# Nanobody changes against a DUF4326 domain-containing protein

A tryptophan in a loop rich in proline and glycine marks this site on the target, a bacterial DUF4326 domain-containing protein.

Target sequence: MPERIQQRRTAGWRKPENTVSVARPGPWGNPWRVGQSALIEWPYAAPTGTPVQVREVPVTAVLAVELYRIAIGPAADEVRAELAGKNLMCFCPLDQPCHADVLLEIANG

Starting nanobody: QLQLVESGGGLVQAGGSMRLSCAASRNFGSYYMGWHRQAPGKQRELVAKILFRRTDYADSVKGRFTISRDNTKNTVYLQMNSLKVEDTAVYYCAARDMPTIEDYWGQGTQVTVSS

Co-folded model of the target and the binder:
């Protein structure tokens, strides 16, 4: 089963076999950074013609992943083509939400 | 703060090929990027866009144009093949910073296709 790997910066750490980085600044990186603010349209993903407001919100790990899930949706075929069957690595601790989990789900599910 | 500079335009004969480049002033790996064009007397139109690895094209250029990017060079490209006189326009690189919902535009590069 492909799995999420924590990418490390420590001396001697090496990328495992069959593993692709999905961290910034690569093509699969998450635009939303924990600890910063983001603007979102409210109501979120409203139907065409619905009045929307823009709200500034603090980005948590959960929010960053949910925004990523929506943004990556149109690229699902490309995710499957490039990432299926591969481990995905990012710097996020394994006990925290990460966009790599979204990519694993799309690529292999 | 994101600056985009287009290059690679010029004069080319119909049937020919040309590659446009758009250099970004900083990393844009997760940015929504695109190429637009505006012919004299016409509205600016989307030509191609890229987000992550997904690409989309206007019907008028499908099969002839290819958008790509190289995140190590902070550059997005438009490869234009089988050029037609109708492709004559100023081509603009565009990007959207997704967290701030801000659009950035380059100054444009002229492409002229002669018959």
């Amino acid at each position: 089963m492909p799995e999420r790997i924590q990418q490390r910066r420590t001396a001697g750490w090496r990328k495992p076999e069959n593993t692709v980085s999905v961290a910034r600044p690569g093509p699969w990186g998450n635009p939303w950074r924990v600890g910063q603010s983001a603007l979102i349209e409210w109501p979120y993903a409203a139907p065409t013609g619905t009045p929307v407001q823009v709200r500034e919100v603090p980005v948590t790990a959960v929010l960053a992943v949910e925004l990523y899930r929506i943004a990556i949706g149109p690229a699902a075929d490309e995710v499957r083509a490039e990432l299926a069957g591969k481990n995905l690595m990012c710097f996020c601790p394994l006990d925290q939400p990460c966009h790599a989990d979204v990519l694993l789900e799309i690529a292999n599910g | 703060q994101l600056q985009l500079v287009e290059s690679g335009g010029g004069l080319v004969q119909a049937g020919g090929s040309m590659r446009l480049s758009c250099a970004a002033s900083r990393n844009f790996g997760s940015y929504y990027m695109g190429w637009h064009r505006q012919a004299p007397g016409k509205q600016r139109e989307l030509v191609a866009k890229i987000l992550f690895r997904r690409t989309d094209y206007a019907d008028s250029v499908k099969g002839r144009f290819t958008i790509s990017r190289d995140n190590t060079k902070n550059t997005v490209y438009l490869q234009m093949n089988s050029l037609k006189v109708e492709d004559t326009a100023v081509y603009y690189c565009a990007a959207r910073d997704m967290p701030t919902i801000e659009d950035y535009w380059g100054q444009g590069t002229q492409v002229t296709v002669s018959s």

All structures here, and all changes in binding, are computed rather than measured. Numbering runs sequentially along each chain, following no antibody scheme.

At the start, the binder's CDR2 loop meets that tryptophan, target W28, along with nearby helices. CDR1 rests on target P25 and P31, while CDR3 reaches target P31, W32, A38 and L39. Each round alters the current lead, the best binder design so far, and is judged against it.

## Round 1: R53K+R54Y+T100V

True or false: with R53K+R54Y+T100V, the nanobody no longer binds as well as the current lead? True; it is predicted to bind far less well.

In the lead, CDR2 residues R53 and R54 form salt bridges with target E82 and E78 respectively, while T100 in CDR3 only grazes target L39. The variant cannot be placed reliably. Lysine keeps a positive charge but tyrosine does not, so weaker pairing with the acidic patch may contribute.

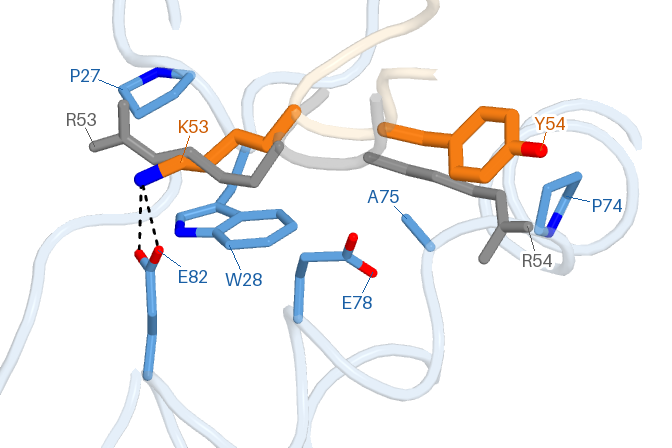
R54Y and R53K near target W28, E78 and E82, with old side chains gray, new ones orange and target residues blue. Here and below, any dashes link polar atoms that lie close in one sampled model; the discussion ignores those that don't recur across predictions.

## Round 2: N27W+R53N+P99L

What does N27W+R53N+P99L do to affinity for the target? It lowers predicted affinity sharply.

Binder N27 originally lies against target P25. Binder P99 sits on target P31, W32 and A38, and its backbone hydrogen-bonds to that of target L39. The new contacts are uncertain, but a short, neutral asparagine at binder position 53 cannot reproduce the salt bridge to target E82.

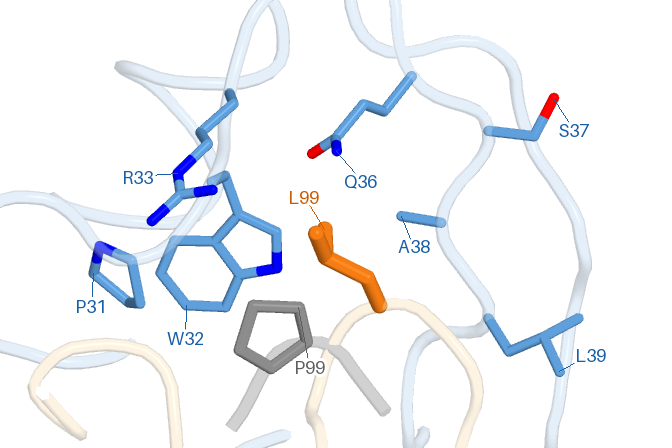
P99L beside target P31, W32, A38 and L39.

## Round 3: F52V+R53H+P99Y

Would F52V+R53H+P99Y make the binder better? Probably not; it looks far worse in the prediction.

Binder F52 nestles among target W28, Y68, A71 and I72, a hydrophobic patch suited to an aromatic ring. Valine presumably covers less of it, and histidine is a mostly uncharged substitute for binder R53. Without a dependable model of the complex, these effects cannot be separated from that of P99Y.

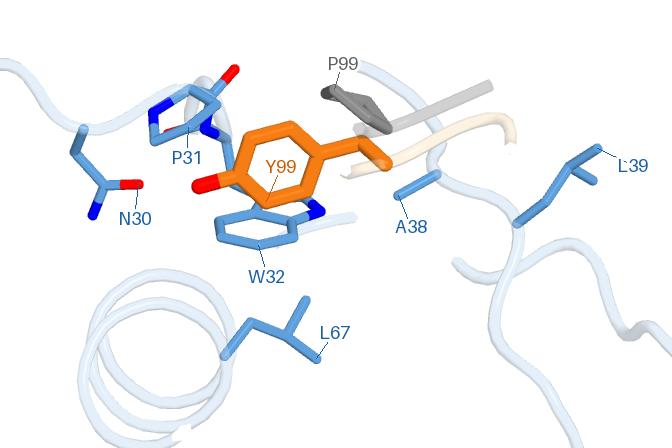
P99Y overlaid on the lead's pose, near target P31, W32 and L39.

## Round 4: S30H+P99V+I101M

In brief, what is the expected effect of S30H+P99V+I101M on binding? It is expected to diminish binding greatly.

In the lead, S30 and P99 both touch target P31, and I101 leans on target L39. The variant finds no convincing placement although CDR2 is intact, which suggests that the other two loops matter as well.

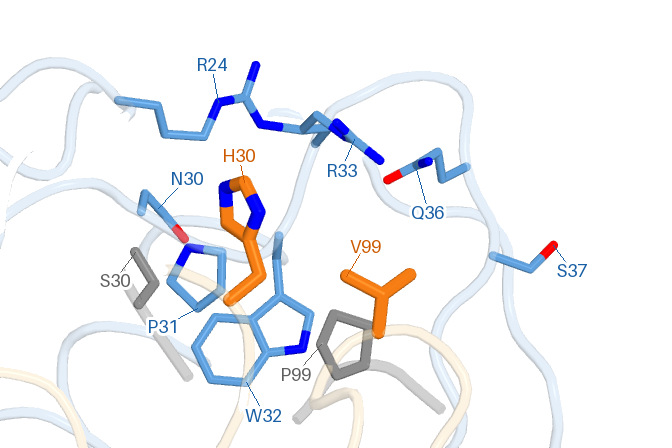
P99V and S30H around target P31, W32 and R33.

## Round 5: F52A+R53L+T55R

Would F52A+R53L+T55R be preferred over the current lead for engaging the target? No, the lead is predicted to bind far better.

Within CDR2, alanine removes the ring that meets target W28 and Y68, and leucine removes the charge that pairs with target E82. Binder T55 has no consistent contact to lose. The new geometry is unresolved, but an arginine there apparently does not compensate.

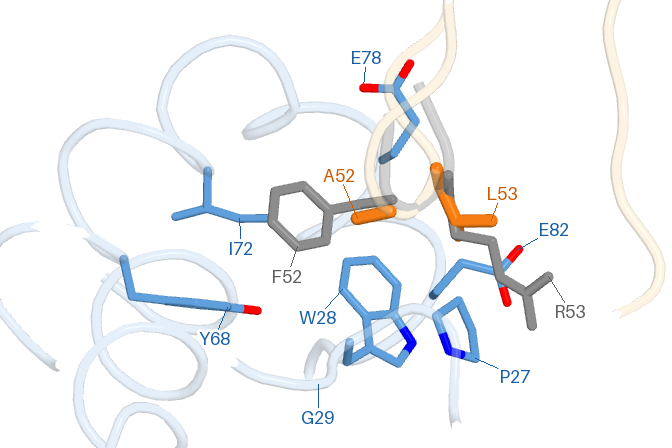
F52A and R53L near target W28, Y68, I72 and E82.

## Round 6: S30N+P99I+I101R

Is the S30N+P99I+I101R variant a stronger binder? No, it is predicted to be much weaker.

The replaced residues cover target P31, W32, A38 and L39, a largely nonpolar surface. Isoleucine frees the backbone from proline's ring, and arginine adds a charge to CDR3. No trustworthy arrangement emerges, so contacts cannot show which change is costly.

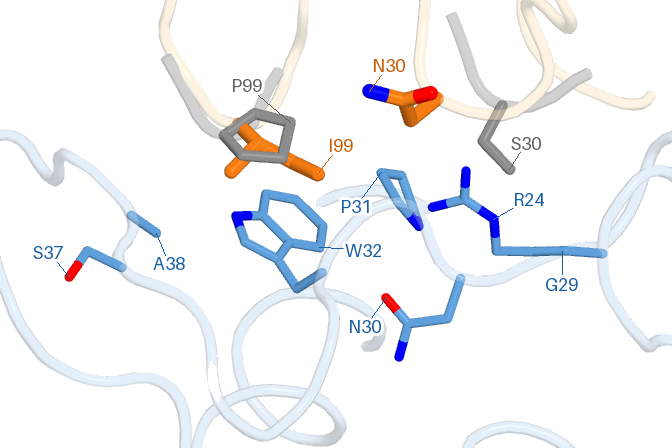
P99I and S30N superposed on the lead's pose, by target P31, W32 and A38.

## Round 7: N27I+S30W+T100Y

True or false: with N27I+S30W+T100Y, binding falls below that of the current lead? True, and the computed drop is large.

Binder N27 and S30 are small polar residues lying against target P25 and P31, and binder T100 skims target L39. Two new aromatic rings might crowd these spots, though the variant's position is too uncertain to confirm this.

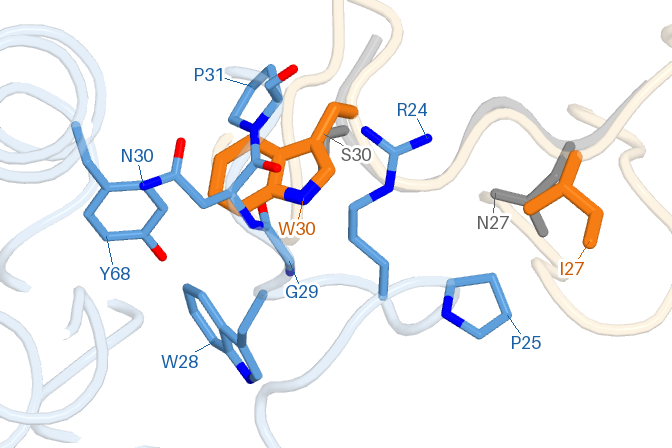
S30W and N27I laid onto the lead's pose, near target P25, W28 and P31.

## Round 8: L51M+R54V+P99W

What does L51M+R54V+P99W do to affinity? It lowers the modelled affinity by a wide margin.

Binder L51 only brushes target A71 and A75. Binder R54 does more, hydrogen-bonding to the backbone of target P74 and pairing with target E78. Valine's side chain can do neither, and tryptophan may be too bulky to replace binder P99. Both are inferences, since no reliable complex results.

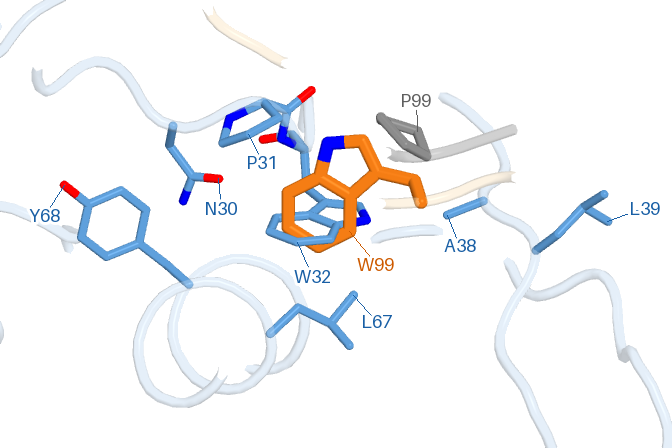
P99W overlaid on the lead's pose, among target P31, W32, L39 and Y68.

## Round 9: N27E+G29D+Y32E

Would N27E+G29D+Y32E make the binder better? Probably, yes; predicted binding improves, and this variant becomes the current lead.

Where binder G29 hardly reaches target P25, D29 rests against it and hydrogen-bonds to the backbone of target G26. Binder E27 has less contact with target P25 than the asparagine it replaces, and binder position 32 has no steady partner before or after. Binder R54 also loses its salt bridge to target E78.

The added hydrogen bond may help, and an acidic CDR1 plausibly suits a target loop carrying R24 and R33. No single change can take the credit.

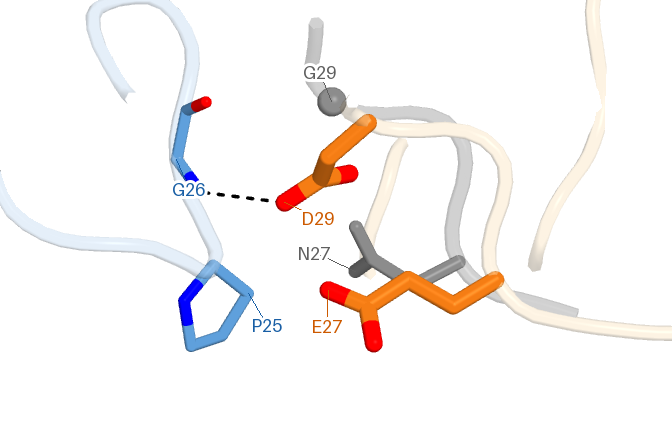
G29D and N27E beside target P25 and G26.

## Round 10: R53W+R54I+T100K

What effect is R53W+R54I+T100K expected to have on binding? It is expected to diminish binding severely.

The lead's R53 bridges to target E82, and its R54 hydrogen-bonds to the backbone of target P74. Hydrophobic replacements would leave target E78 and E82 without these positive neighbours. The variant has no well-defined placement, and a lysine over in CDR3 seems to be no substitute.

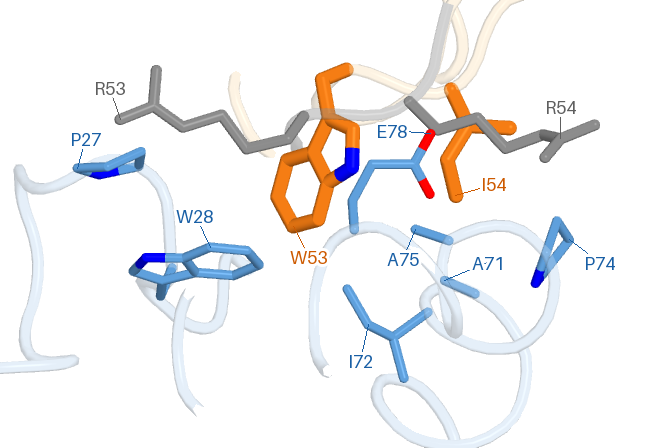
R53W and R54I near target W28, P74 and E78.

## Round 11: S30V+L51F+P99Y

Would S30V+L51F+P99Y be preferred over the current lead? No, the lead's predicted binding is far better.

Binder S30 and P99 flank target P31, while binder L51 lightly touches target A71. All three replacements add bulk, so crowding is possible, but the modelled complex is too doubtful to locate any clash.

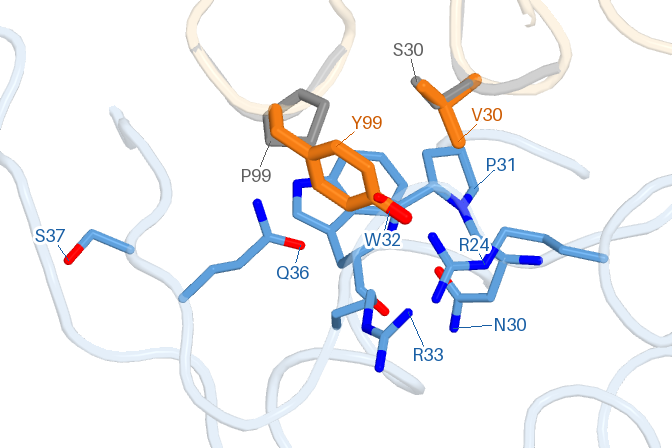
P99Y and S30V superposed on the lead's pose, near target P31, W32 and R33.

## Round 12: D29G+P99I+I101R

Is the D29G+P99I+I101R variant a stronger binder? Yes, it is predicted to be stronger, and it takes over as the current lead.

The nanobody shifts on the target. Its I99 gives up proline's backbone hydrogen bond to target L39 and settles against target W32, I40, L67 and I70, good partners for a branched hydrocarbon. Binder G29 loses the bond to target G26, and binder R101 lacks isoleucine's contact with target L39. Elsewhere, binder S30 gains target W32 and binder L51 gains target P74.

The new hydrophobic packing may outweigh the losses. Yet P99I+I101R also appears in round 6, with a different CDR1 and a much worse result, so its value seems to depend on context.

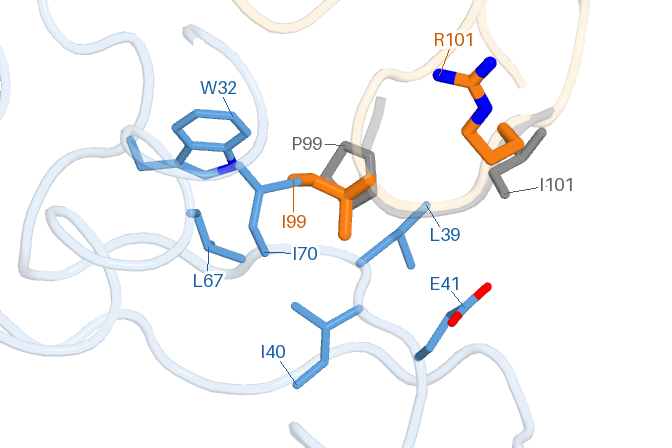
P99I and I101R near target W32, I40, L67 and I70, with the previous binder laid onto the new pose.

## Round 13: G29D+R54K+I99P

True or false: with G29D+R54K+I99P, the nanobody no longer binds as well as the current lead? False; it is predicted to bind better, and all three changes carry forward.

The pose moves again. Binder D29 regains its hydrogen bond to target G26 and lies against target R24 and P25, while the binder's framework N71 also bonds to that glycine's backbone. Binder P99 trades isoleucine's hydrophobic cluster for its earlier seat and the backbone bond to target L39. Binder K54 touches target P74 and A75, without arginine's hydrogen bond or salt bridge.

This design differs from the round 9 lead only by R54K+I101R, so that pair appears beneficial together, although its contacts do not show why.

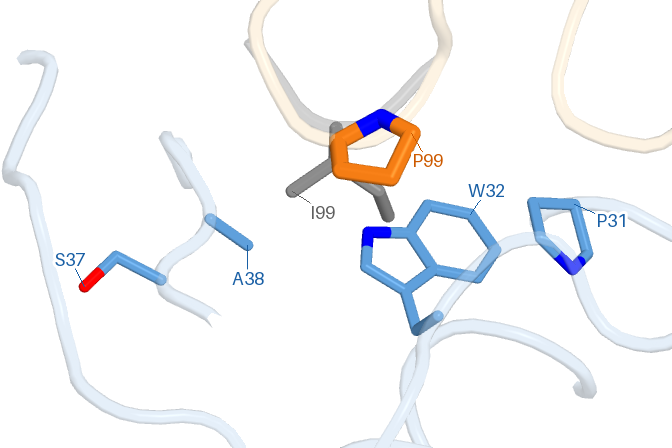
I99P by target P31, W32 and A38, with the previous binder overlaid on the new pose.

## Round 14: E27Y+F52G+P99E

What does E27Y+F52G+P99E do to affinity for the target? It lowers computed affinity drastically.

In the current lead, E27 forms salt bridges with target R24 and R33, which neutral tyrosine cannot keep. Glycine strips away the binder's F52 ring, and glutamate at binder position 99 would bring charge against nonpolar target P31 and W32. Any of these could explain why no credible pose appears.

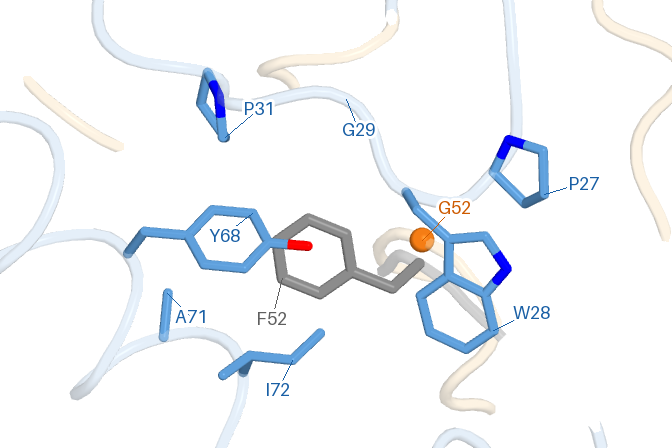
F52G laid onto the lead's pose, among target W28, Y68, A71 and I72.

## Round 15: F52Y+K54R+R101L

Would F52Y+K54R+R101L make the binder better? Probably not; its predicted binding looks far worse.

Binder Y52 keeps target Y68, A71 and I72 but loses target W28 and P31. Binder R54 meets only target P74, and binder L101 adds target V54 to the existing L39 contact. Further away, binder N71 lets go of target G26, and binder D29 exchanges packing against target R24 for G26. Tyrosine's hydroxyl may fit the hydrophobic patch poorly and disturb the binder's seating, but it is not tested alone.

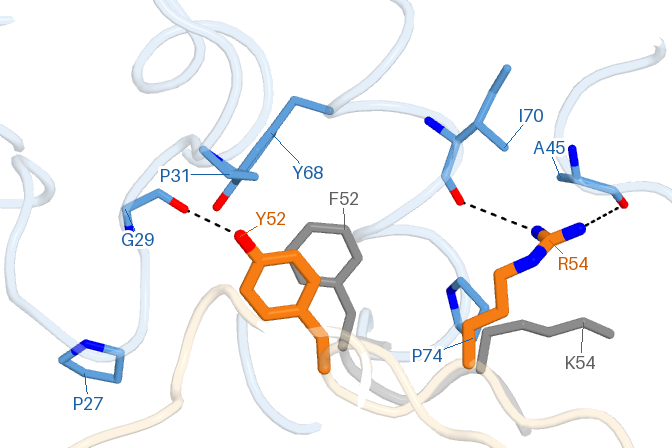
F52Y and K54R near target P31, Y68 and P74, with the lead overlaid on the variant's pose.

## Round 16: M98L+P99V+R101L

In short, how is M98L+P99V+R101L expected to affect binding? It is expected to diminish binding greatly.

Binder L98 and V99 keep their predecessors' contacts around target P31 and W32, and the backbone bond to target L39 survives. Binder L101 even adds target V54. The contacts do not explain this result.

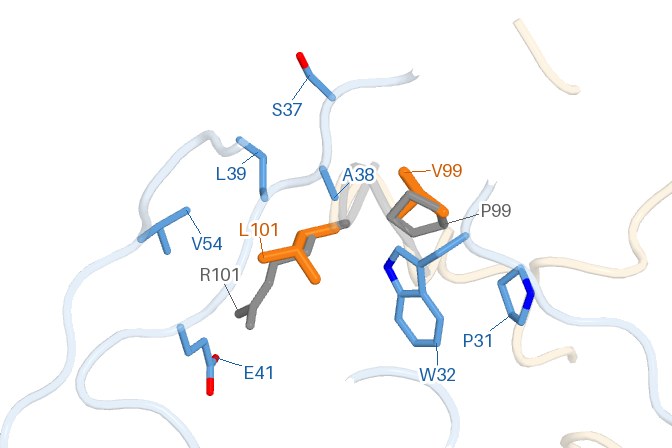
P99V and R101L beside target W32, L39, E41 and V54.

## Round 17: R53I+K54R+R101K

Would R53I+K54R+R101K be preferred over the current lead for engaging the target? No, the lead is modelled to bind far better.

Binder I53 still touches target W28 and E78 but loses target P27 and the salt bridge to target E82. Binder F52 slips off target W28, and binder K101 scarcely reaches target L39. Binder R54 recovers its bond to target P74 and its bridge to target E78, apparently too little to offset these losses.

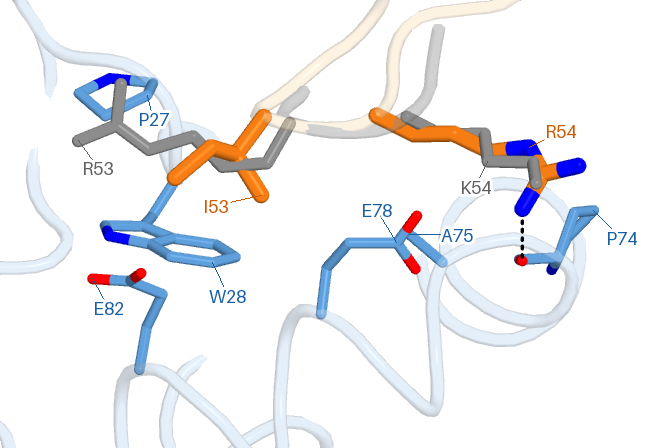
R53I and K54R near target W28, P74, E78 and E82.

## What this target wants from a binder

The best design overall comes from round 13. It carries N27E+G29D+Y32E+R54K+I101R, has a confidently modelled interface, and ranks far above the start in predicted binding.

Final nanobody: QLQLVESGGGLVQAGGSMRLSCAASREFDSYEMGWHRQAPGKQRELVAKILFRKTDYADSVKGRFTISRDNTKNTVYLQMNSLKVEDTAVYYCAARDMPTREDYWGQGTQVTVSS

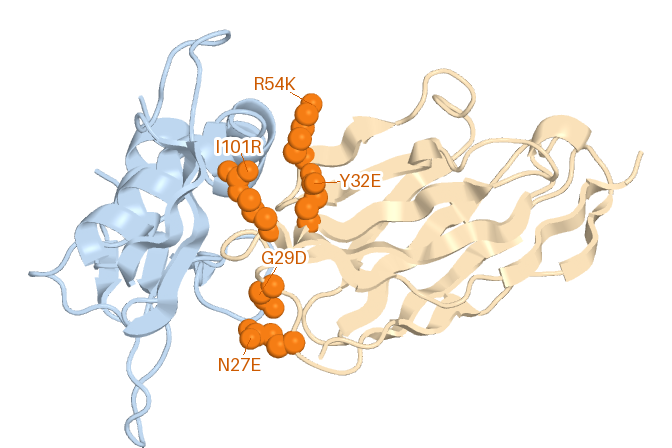
The whole final complex, with the target pale blue, the binder pale orange and side chains that differ from the start as orange spheres.

In CDR2, the predictions favor phenylalanine at 52 against target W28, P31, Y68, A71 and I72, and arginine at 53 to reach target E82. Every lead has a positive residue at binder position 54, with lysine in the best.

In CDR1, they favor glutamate at 27 facing target R24 and R33, aspartate at 29 bonding to target G26, and a small serine at 30. In CDR3, they favor M98 and P99 against target P31 and W32, with R101 alongside target L39. Isoleucine at binder position 99 works in one setting, with a shifted pose.

The predictions argue against combinations that replace binder F52 or R53, enlarge binder S30, or put an aromatic ring at binder position 99. Since all changes arrive in groups, these are patterns across variants, and the effect of any one alone remains uncertain.